Our target was a PIN domain-containing protein from Streptomyces acidiscabies, and the site was a largely helical surface where hydrophobic side chains lay beside charged ones.

The target sequence was: MVIDTSSFVSPLSEGIREEGREQGRKEGLVEAGVHGLLFLLDRRGVEIPDSDRDLISSCTNLAALYRWFDRAITATTMDEVFAGDTSD

We began with this antibody Fv: VH: QVQLVQSGSEVKKPGASVTVSCKASGYTLDFYFIHWVRQAPGQGLEWIGWILMFSGRTNYGQKFEDRVSMTRETSISTAYMELRSLRSDDTAVYYCLTFIFGAHQLSDYWGQGTLVTVSS VL: DIQMTQSPSTLSASVGDRVTITCRASQTIKTSVAWYQQKPGKAPNILIYKSSNLANGVPARFSGGGSGTEFTLTISGLQPDDFATYYCQQDLGLSSTFGQGTKVEIK

Structure prediction before any mutation:
């Protein structure tokens, strides 16, 4: 389980550049996706093998996290969640 | 820090509709559900449904399926709950809430509540 | 929908007491139970999730237990701040329902 890393947001530097703001937004979404997906699966009682937990925890692919999260709403197994997306 | 701020009190007549808004501030809510719960005066809690912010996917309690619609506007981090065909027993405080799991512990965040009064 | 029945409806207790509130589900919900505390005029706040896990910031005197259809919330060493109404909630699957509530009053 990842420690909340939102504290790495840059300090009071004058106006985060638009490019930096967009990168920070994506990184925040990836972190939220990882935490949210793991929480949803745990709450729903889906068994998460350690290797799958590690794969989710290290994921930086936001599109995959959205797909997995949507499937996790009804999935009963991790195979259903990943649906062949594990090559990412 | 997540904060949920709801729209103000409403007075409605039977047969009308009401829409309550719930604006989230803080970082992203894409991967979180916004739940709606109501409480009639002197009564217990009643779950209405949820909306998933990034997809707009919804799930409603069976009692409300025919009368409720939940939507959201992601650009302003706001969820909406519309309840139609109001009747006097819909008088209640309506809450929005979300759950955040961080550092291995769950936190809940509730809006301040919106009183909807339905009277002739 | 899965029905949740709490007992008792009202409970009188003194500071320092150990109190137990029970919730019964109309069908098995495994450990998919949460407990909430609500004080008059305020929104509720979660105490317990997944039957026995303490939510963030909840004092250790609160504990939960049970699985299947029978669940308990226990307060060991009741404090003045604990006089409130308590609700159980099932959240198995996609839908949710609350119990009718238990008011804990000062004796």
């Amino acid at each position: 389980m990842v420690i909340d890393t939102s504290s790495f947001v840059s300090p009071l530097s004058e106006g985060i550049r638009e490019e930096g703001r967009e990168q920070g937004r994506k990184e925040g979404l990836v972190e939220a996706g990882v935490h949210g997906l793991l929480f949803l699966l745990d709450r729903r009682g889906v068994e998460i093998p350690d290797s799958d937990r590690d794969l989710i925890s290290s994921c930086t692919n936001l599109a995959a996290l959205y797909r997995w999260f949507d499937r996790a709403i009804t999935a009963t197994t991790m195979d259903e969640v990943f649906a062949g997306d594990t090559s990412d | 820090q997540v904060q949920l701020v709801q729209s103000g009190s409403e007075v409605k007549k039977p047969g009308a509709s009401v829409t309550v808004s719930c604006k989230a501030s803080g970082y992203t809510l894409d991967f979180y559900f916004i739940h709606w719960v109501r409480q009639a005066p002197g009564q217990g809690l009643e779950w209405i449904g949820w909306i998933l912010m990034f997809s707009g996917r919804t799930n409603y309690g069976q009692k409300f399926e025919d009368r409720v619609s939940m939507t959201r506007e992601t650009s302003i981090s706001t969820a909406y709950m519309e309840l139609r065909s109001l009747r006097s027993d819909d008088t209640a405080v309506y809450y929005c809430l979300t759950f955040i799991f961080g550092a291995h512990q769950l936190s809940d965040y509730w809006g301040q509540g919106t009183l909807v009064t339905v009277s002739s | 929908d899965i029905q949740m029945t709490q007992s008792p409806s009202t409970l009188s207790a003194s500071v320092g007491d150990r109190v137990t509130i029970t919730c019964r589900a109309s069908q098995t919900i495994k450990t998919s139970v949460a407990w909430y505390q609500q004080k008059p005029g305020k929104a509720p706040n979660i105490l317990i999730y997944k039957s026995s896990n303490l939510a963030n910031g909840v004092p250790a005197r609160f504990s939960g237990g049970g699985s299947g259809t029978e669940f308990t919330l226990t307060i060991s060493g009741l404090q003045p701040d604990d006089f409130a109404t308590y609700y159980c909630q099932q959240d198995l699957g996609l839908s949710s329902t609350f119990g009718q509530g238990t008011k804990v009053e000062i004796k």

Every structure and binding effect here was predicted by computation, and nothing was measured experimentally. Numbering runs sequentially along each chain. Antibody residues are marked heavy or light, and unmarked residues belong to the target.

In the starting model, heavy F31, F33, W50, L52 and F54 covered the hydrophobic surface around Y66, F69 and I73. The heavy CDR3 loop rested on F39. Salt bridges joined heavy R57 to D70, light K50 to D42, and light D91 to R43. Each variant was compared with its parent, the best design up to that point.

The first variant combined heavy T28V and F33Y in CDR1, and predicted affinity fell sharply. Heavy T28 had touched L29, while heavy F33 lay against L40, F69 and I73. The variant could not be placed reliably on the target. Burying a tyrosine hydroxyl among those hydrophobic residues may have been costly, but the two changes were not separated.

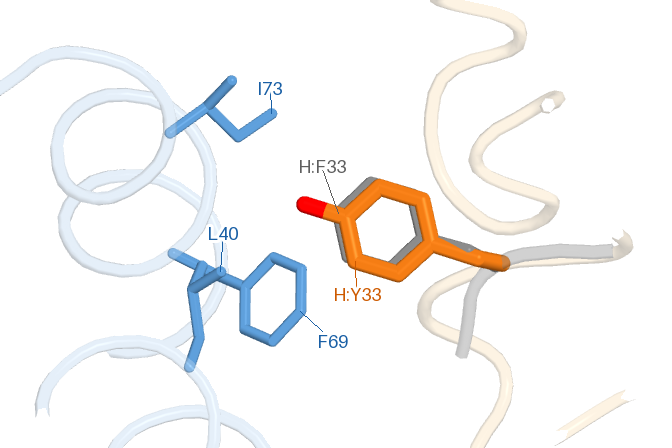
Heavy F33Y is laid onto the parent's pose beside L40, F69 and I73, with the old side chain gray, the new one orange and target residues blue. Only one of the repeated predictions is pictured each time, with dashes for its possible hydrogen bonds; the discussion ignores those that don't recur across predictions.

Heavy F31L with heavy F54L was predicted to be strongly deleterious. Heavy F31 had nestled among A32, G33, L62, L65, Y66 and F69, and heavy F54, in CDR2, also met Y66 and F69. No dependable binding arrangement emerged. Leucine is hydrophobic but lacks a broad, flat ring, so shape probably mattered at one or both positions.

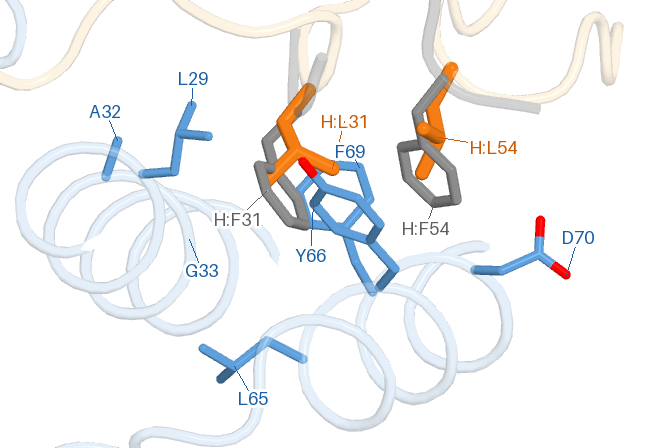
Heavy F31L and F54L are shown with target residues including A32, L65, Y66 and F69.

Heavy F31Q alone also caused a large decrease in predicted affinity, leaving the antibody's position uncertain. Here the loss belonged to a single residue. A flexible, polar amide was presumably a poor substitute for a ring wedged between target helices.

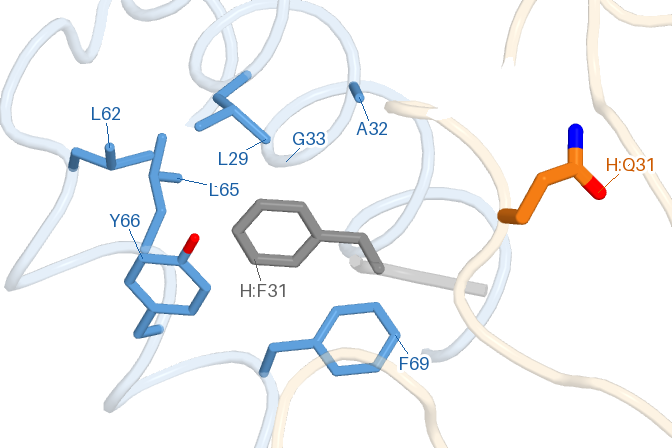
Heavy F31Q is overlaid on the parent's pose near A32, G33, L62, L65, Y66 and F69.

With heavy F101Y, in CDR3, predicted affinity increased. The ring kept its contact with F39 and now reached G36 too. Glycine leaves a helix surface open, which may have given the longer side chain room to settle. This variant became the parent.

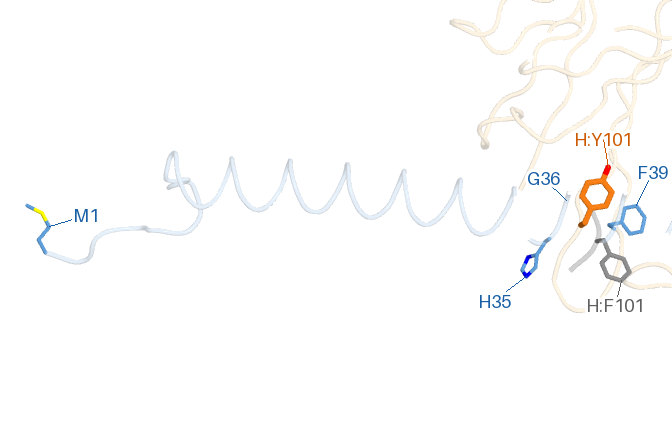
Heavy F101Y appears beside H35, G36 and F39.

Light L92Y and S96E, both in CDR3, together lowered predicted affinity. Neither position made a consistent target contact before or after, so the contacts offered no explanation.

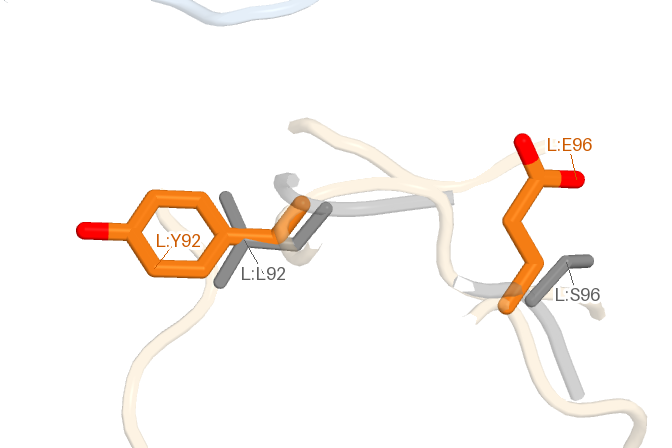
Light L92Y and S96E are shown, with no target residue near enough to draw.

Pairing heavy F31Q with heavy R57A was predicted to be highly deleterious, and gave no trustworthy pose. In CDR2, heavy R57 had formed a salt bridge with D70, hydrogen-bonded to its backbone and leaned on I73. Alanine's side chain can supply neither polar interaction. However, heavy F31Q had already been damaging alone, so the arginine's worth remained unknown.

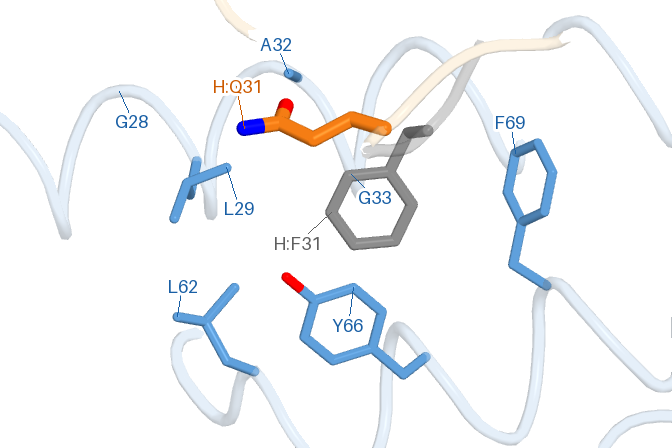
Heavy F31Q is superimposed on the parent's pose among L29, A32, G33, Y66 and F69.

Predicted affinity dropped steeply with heavy F54N. The parent's ring had lain against Y66, F69 and D70, whereas the variant had no reliable placement. Small, polar asparagine probably could not replace that aromatic packing.

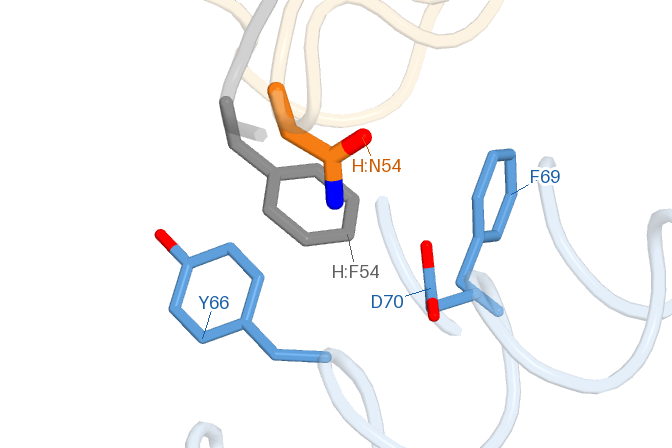
Heavy F54N is shown with Y66, F69 and D70.

The CDR3 pair heavy Y101Q and A103T decreased predicted affinity. Glutamine still met F39 but lost G36, and threonine gave up alanine's faint contact with H35. Light Y49 also lost contact with F39. Thinner packing around this helix was a plausible cause, though neither change was tested alone.

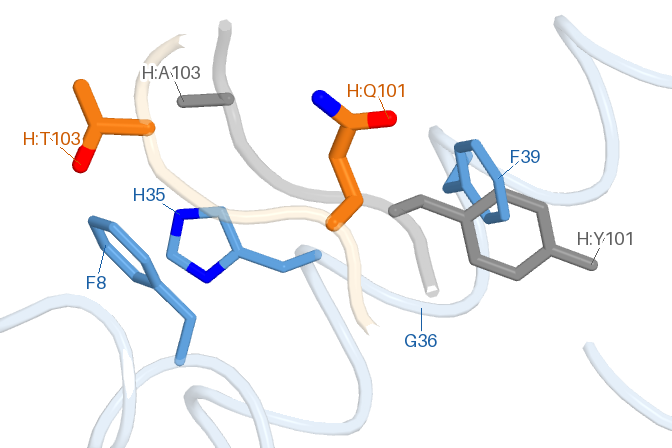
Heavy Y101Q and A103T appear with F8, H35, G36 and F39.

Heavy F33I was predicted to be severely deleterious. Where phenylalanine had spanned L40, F69 and I73, isoleucine reached only F69. Heavy L52 picked up a contact with I73, evidently without making up the difference. This position seemed to need the ring's reach as well as its hydrophobicity.

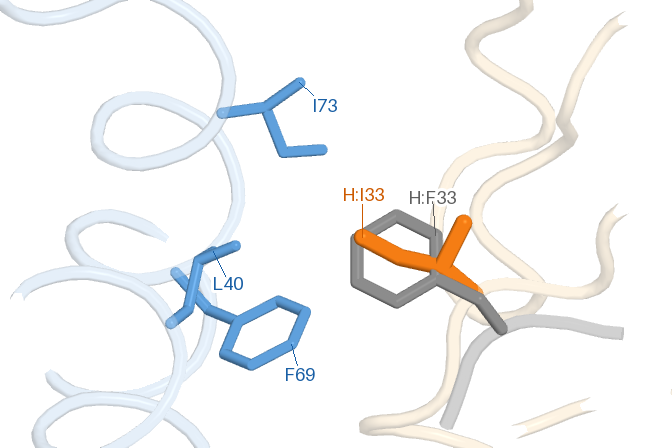
Heavy F33I is drawn beside L40, F69 and I73.

Heavy F99L with heavy G102Y, both in CDR3, left predicted affinity about the same. Leucine grazed R43, as phenylalanine had. Glycine had only brushed H35, while tyrosine packed against H35 and E31 and hydrogen-bonded to E31. Light S32 also gained a hydrogen bond to the R43 backbone. The extra contacts brought no clear advantage, and the parent stayed.

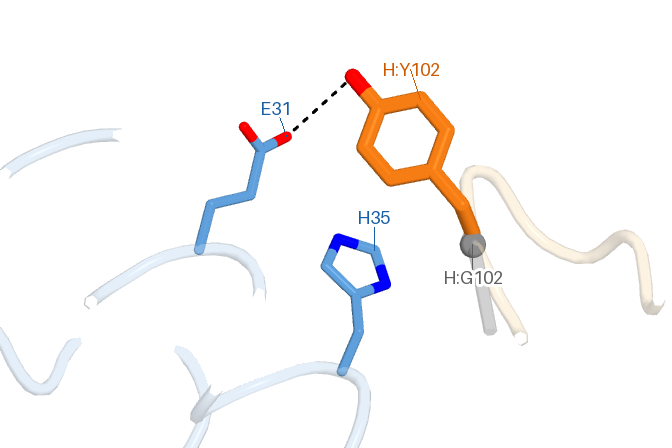
Heavy G102Y is shown with E31 and H35.

Combining heavy F99L with the reversion heavy Y101F was predicted to be neutral. The reverted ring kept F39 but lost G36, leucine lightly touched F39 and R43, and light S32 again bonded to the R43 backbone. Since tyrosine had helped earlier, the leucine may have offset its removal. Neither change was kept.

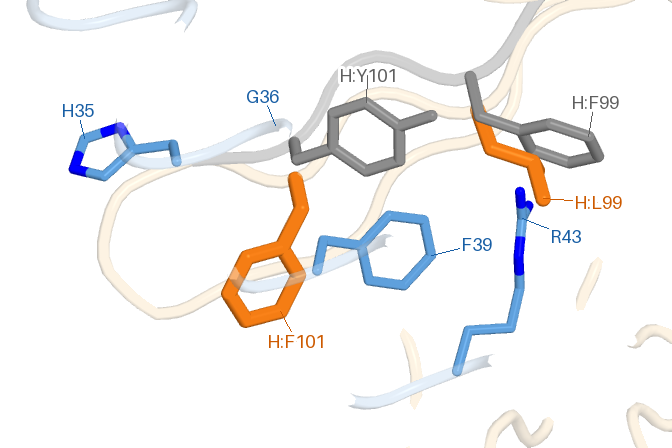
Heavy F99L and Y101F appear near H35, G36, F39 and R43.

A large fall in predicted affinity followed heavy L52Y with heavy G102A. Heavy L52, in CDR2, had sat against F69, and heavy G102 had skimmed H35. Tyrosine might have crowded the hydrophobic patch, or alanine might have restricted the loop, but without a credible pose the cause stayed open.

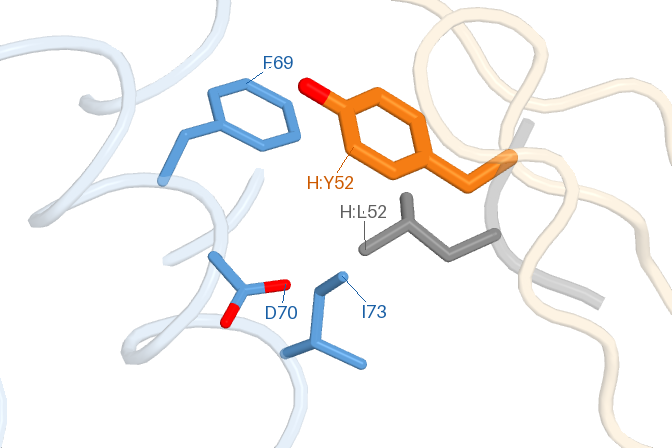
Heavy L52Y is drawn with F69, D70 and I73.

Light S96E alone was predicted to be neutral and was not adopted. Glutamate formed a salt bridge with R43, where serine had made no lasting contact. Light D91 already paired with that arginine, so a second acid perhaps added little. The result also suggested that the earlier light-chain loss involved light L92Y, alone or in combination.

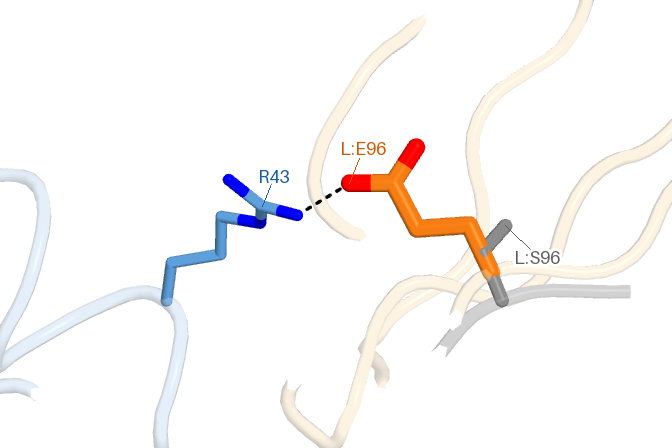
Light S96E is shown beside R43.

When light D91T accompanied light S96E, predicted affinity increased. Glutamate took over the salt bridge to R43, while threonine stayed against that residue and hydrogen-bonded to its backbone. Light K30 and S32 gained hydrogen bonds to the backbones of G45 and R43, respectively, although light Y49 lost F39 and light K50 came near the like-charged R53. Given the preceding variant, light D91T made the difference in this setting, possibly by avoiding two neighboring acids. Both changes were carried forward.

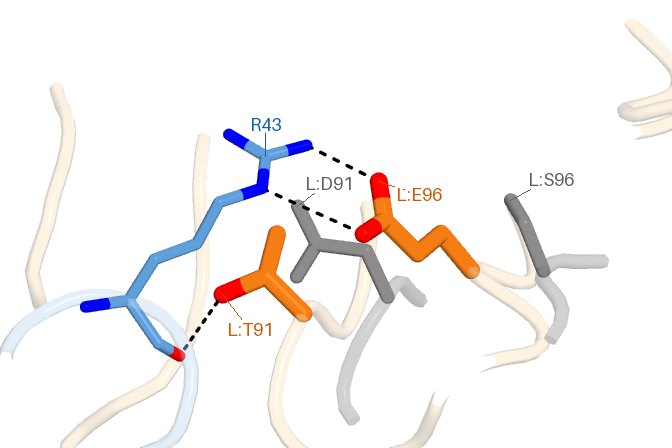
Light D91T and S96E are drawn with R43.

Heavy F99L with light L92Y was predicted to be beneficial, and became the parent. The smaller leucine kept F39 and released R43, and light Y49 regained F39. The new tyrosine only brushed R43 and R44, losing a marginal contact with G45. Packing around F39 may have improved, but neither change could be credited separately. Both had appeared in variants that brought no gain, so context seemed to matter.

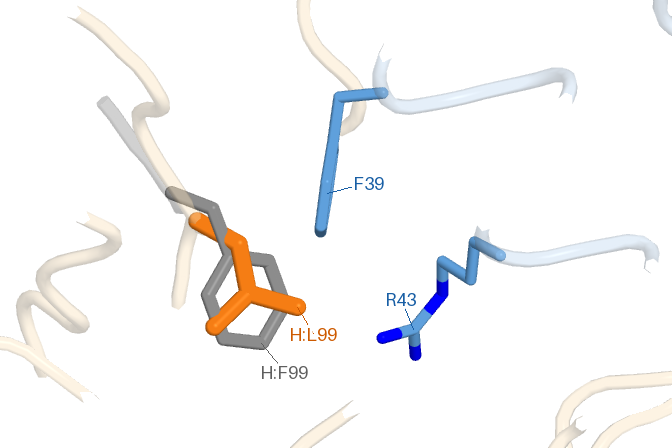
Heavy F99L appears beside F39 and R43.

Back in CDR1, heavy D30L with heavy Y32W reduced predicted affinity. Aspartate had packed against L29 and Y66 and hydrogen-bonded to Y66, whereas leucine scarcely reached either. Tryptophan met G36, replacing tyrosine's slight contact with A32, and light K50 was no longer near R53. The lost hydrogen bond may have outweighed those gains, although the bulky tryptophan could also have been responsible.

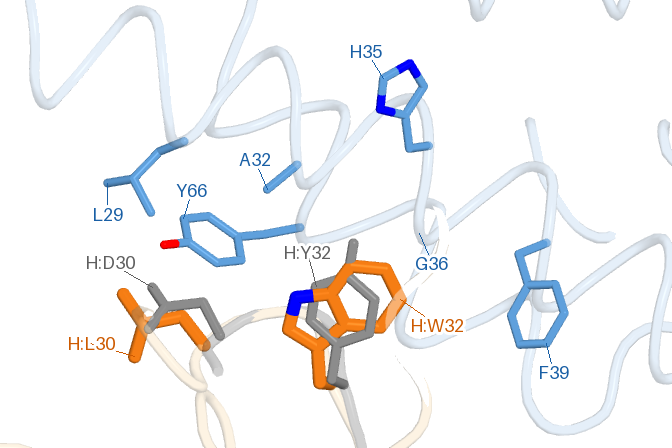
Heavy D30L and Y32W are shown with target residues including L29, A32, G36 and Y66.

Heavy T28P in CDR1 and light S51A in CDR2 left predicted affinity essentially unchanged. Proline rested more fully on L29 than threonine had, while heavy Y101 lost a contact with H35. The light-chain position had no persistent target contact either way. The parent was retained.

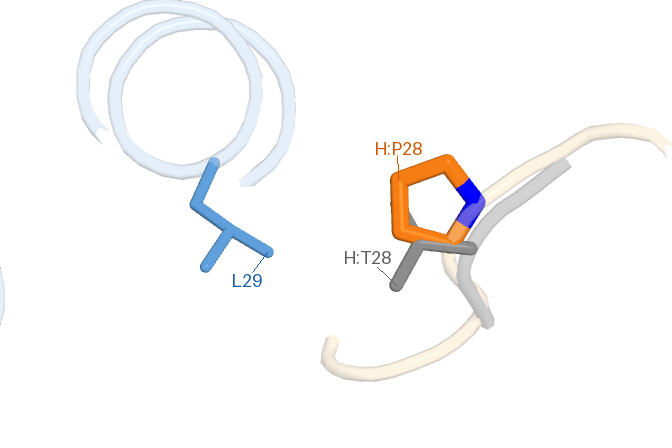
Heavy T28P is drawn beside L29.

The best design therefore carried heavy F99L and F101Y with light D91T, L92Y and S96E. Its predicted affinity was far higher than at the start, and its interface was modelled with confidence.

Its sequence was: VH: QVQLVQSGSEVKKPGASVTVSCKASGYTLDFYFIHWVRQAPGQGLEWIGWILMFSGRTNYGQKFEDRVSMTRETSISTAYMELRSLRSDDTAVYYCLTLIYGAHQLSDYWGQGTLVTVSS VL: DIQMTQSPSTLSASVGDRVTITCRASQTIKTSVAWYQQKPGKAPNILIYKSSNLANGVPARFSGGGSGTEFTLTISGLQPDDFATYYCQQTYGLSETFGQGTKVEIK

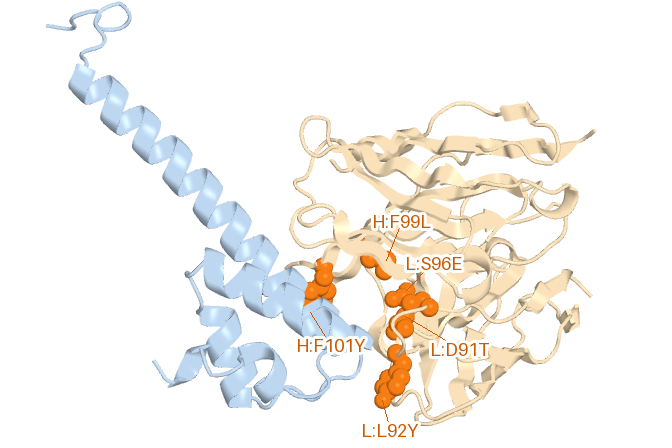
The whole final complex shows the target in pale blue and the antibody in pale orange, with side chains that differ from the start as orange spheres.

So what did this target want? The predictions favored phenylalanines at heavy 31, 33 and 54, gathered around F69. Beside them, heavy W50, heavy L52 and light L94 supplied hydrophobic contacts, heavy D30 bonded to Y66, and heavy R57 and light K50 paired with D70 and D42, though none of these was tested alone. Around F39, the favored combination was tyrosine at heavy 101 and leucine at heavy 99, the latter adopted together with light Y92. At R43, it was one acid at light 96 and a neutral hydrogen-bonding threonine at light 91.

The predictions argued against smaller or polar replacements for the three phenylalanines. Less certainly, because the changes came in pairs, they disfavored tyrosine at heavy 33 or 52, glutamine at heavy 101 and leucine at heavy 30. They favored keeping the aromatic core intact and adjusting the residues around F39 and R43 together.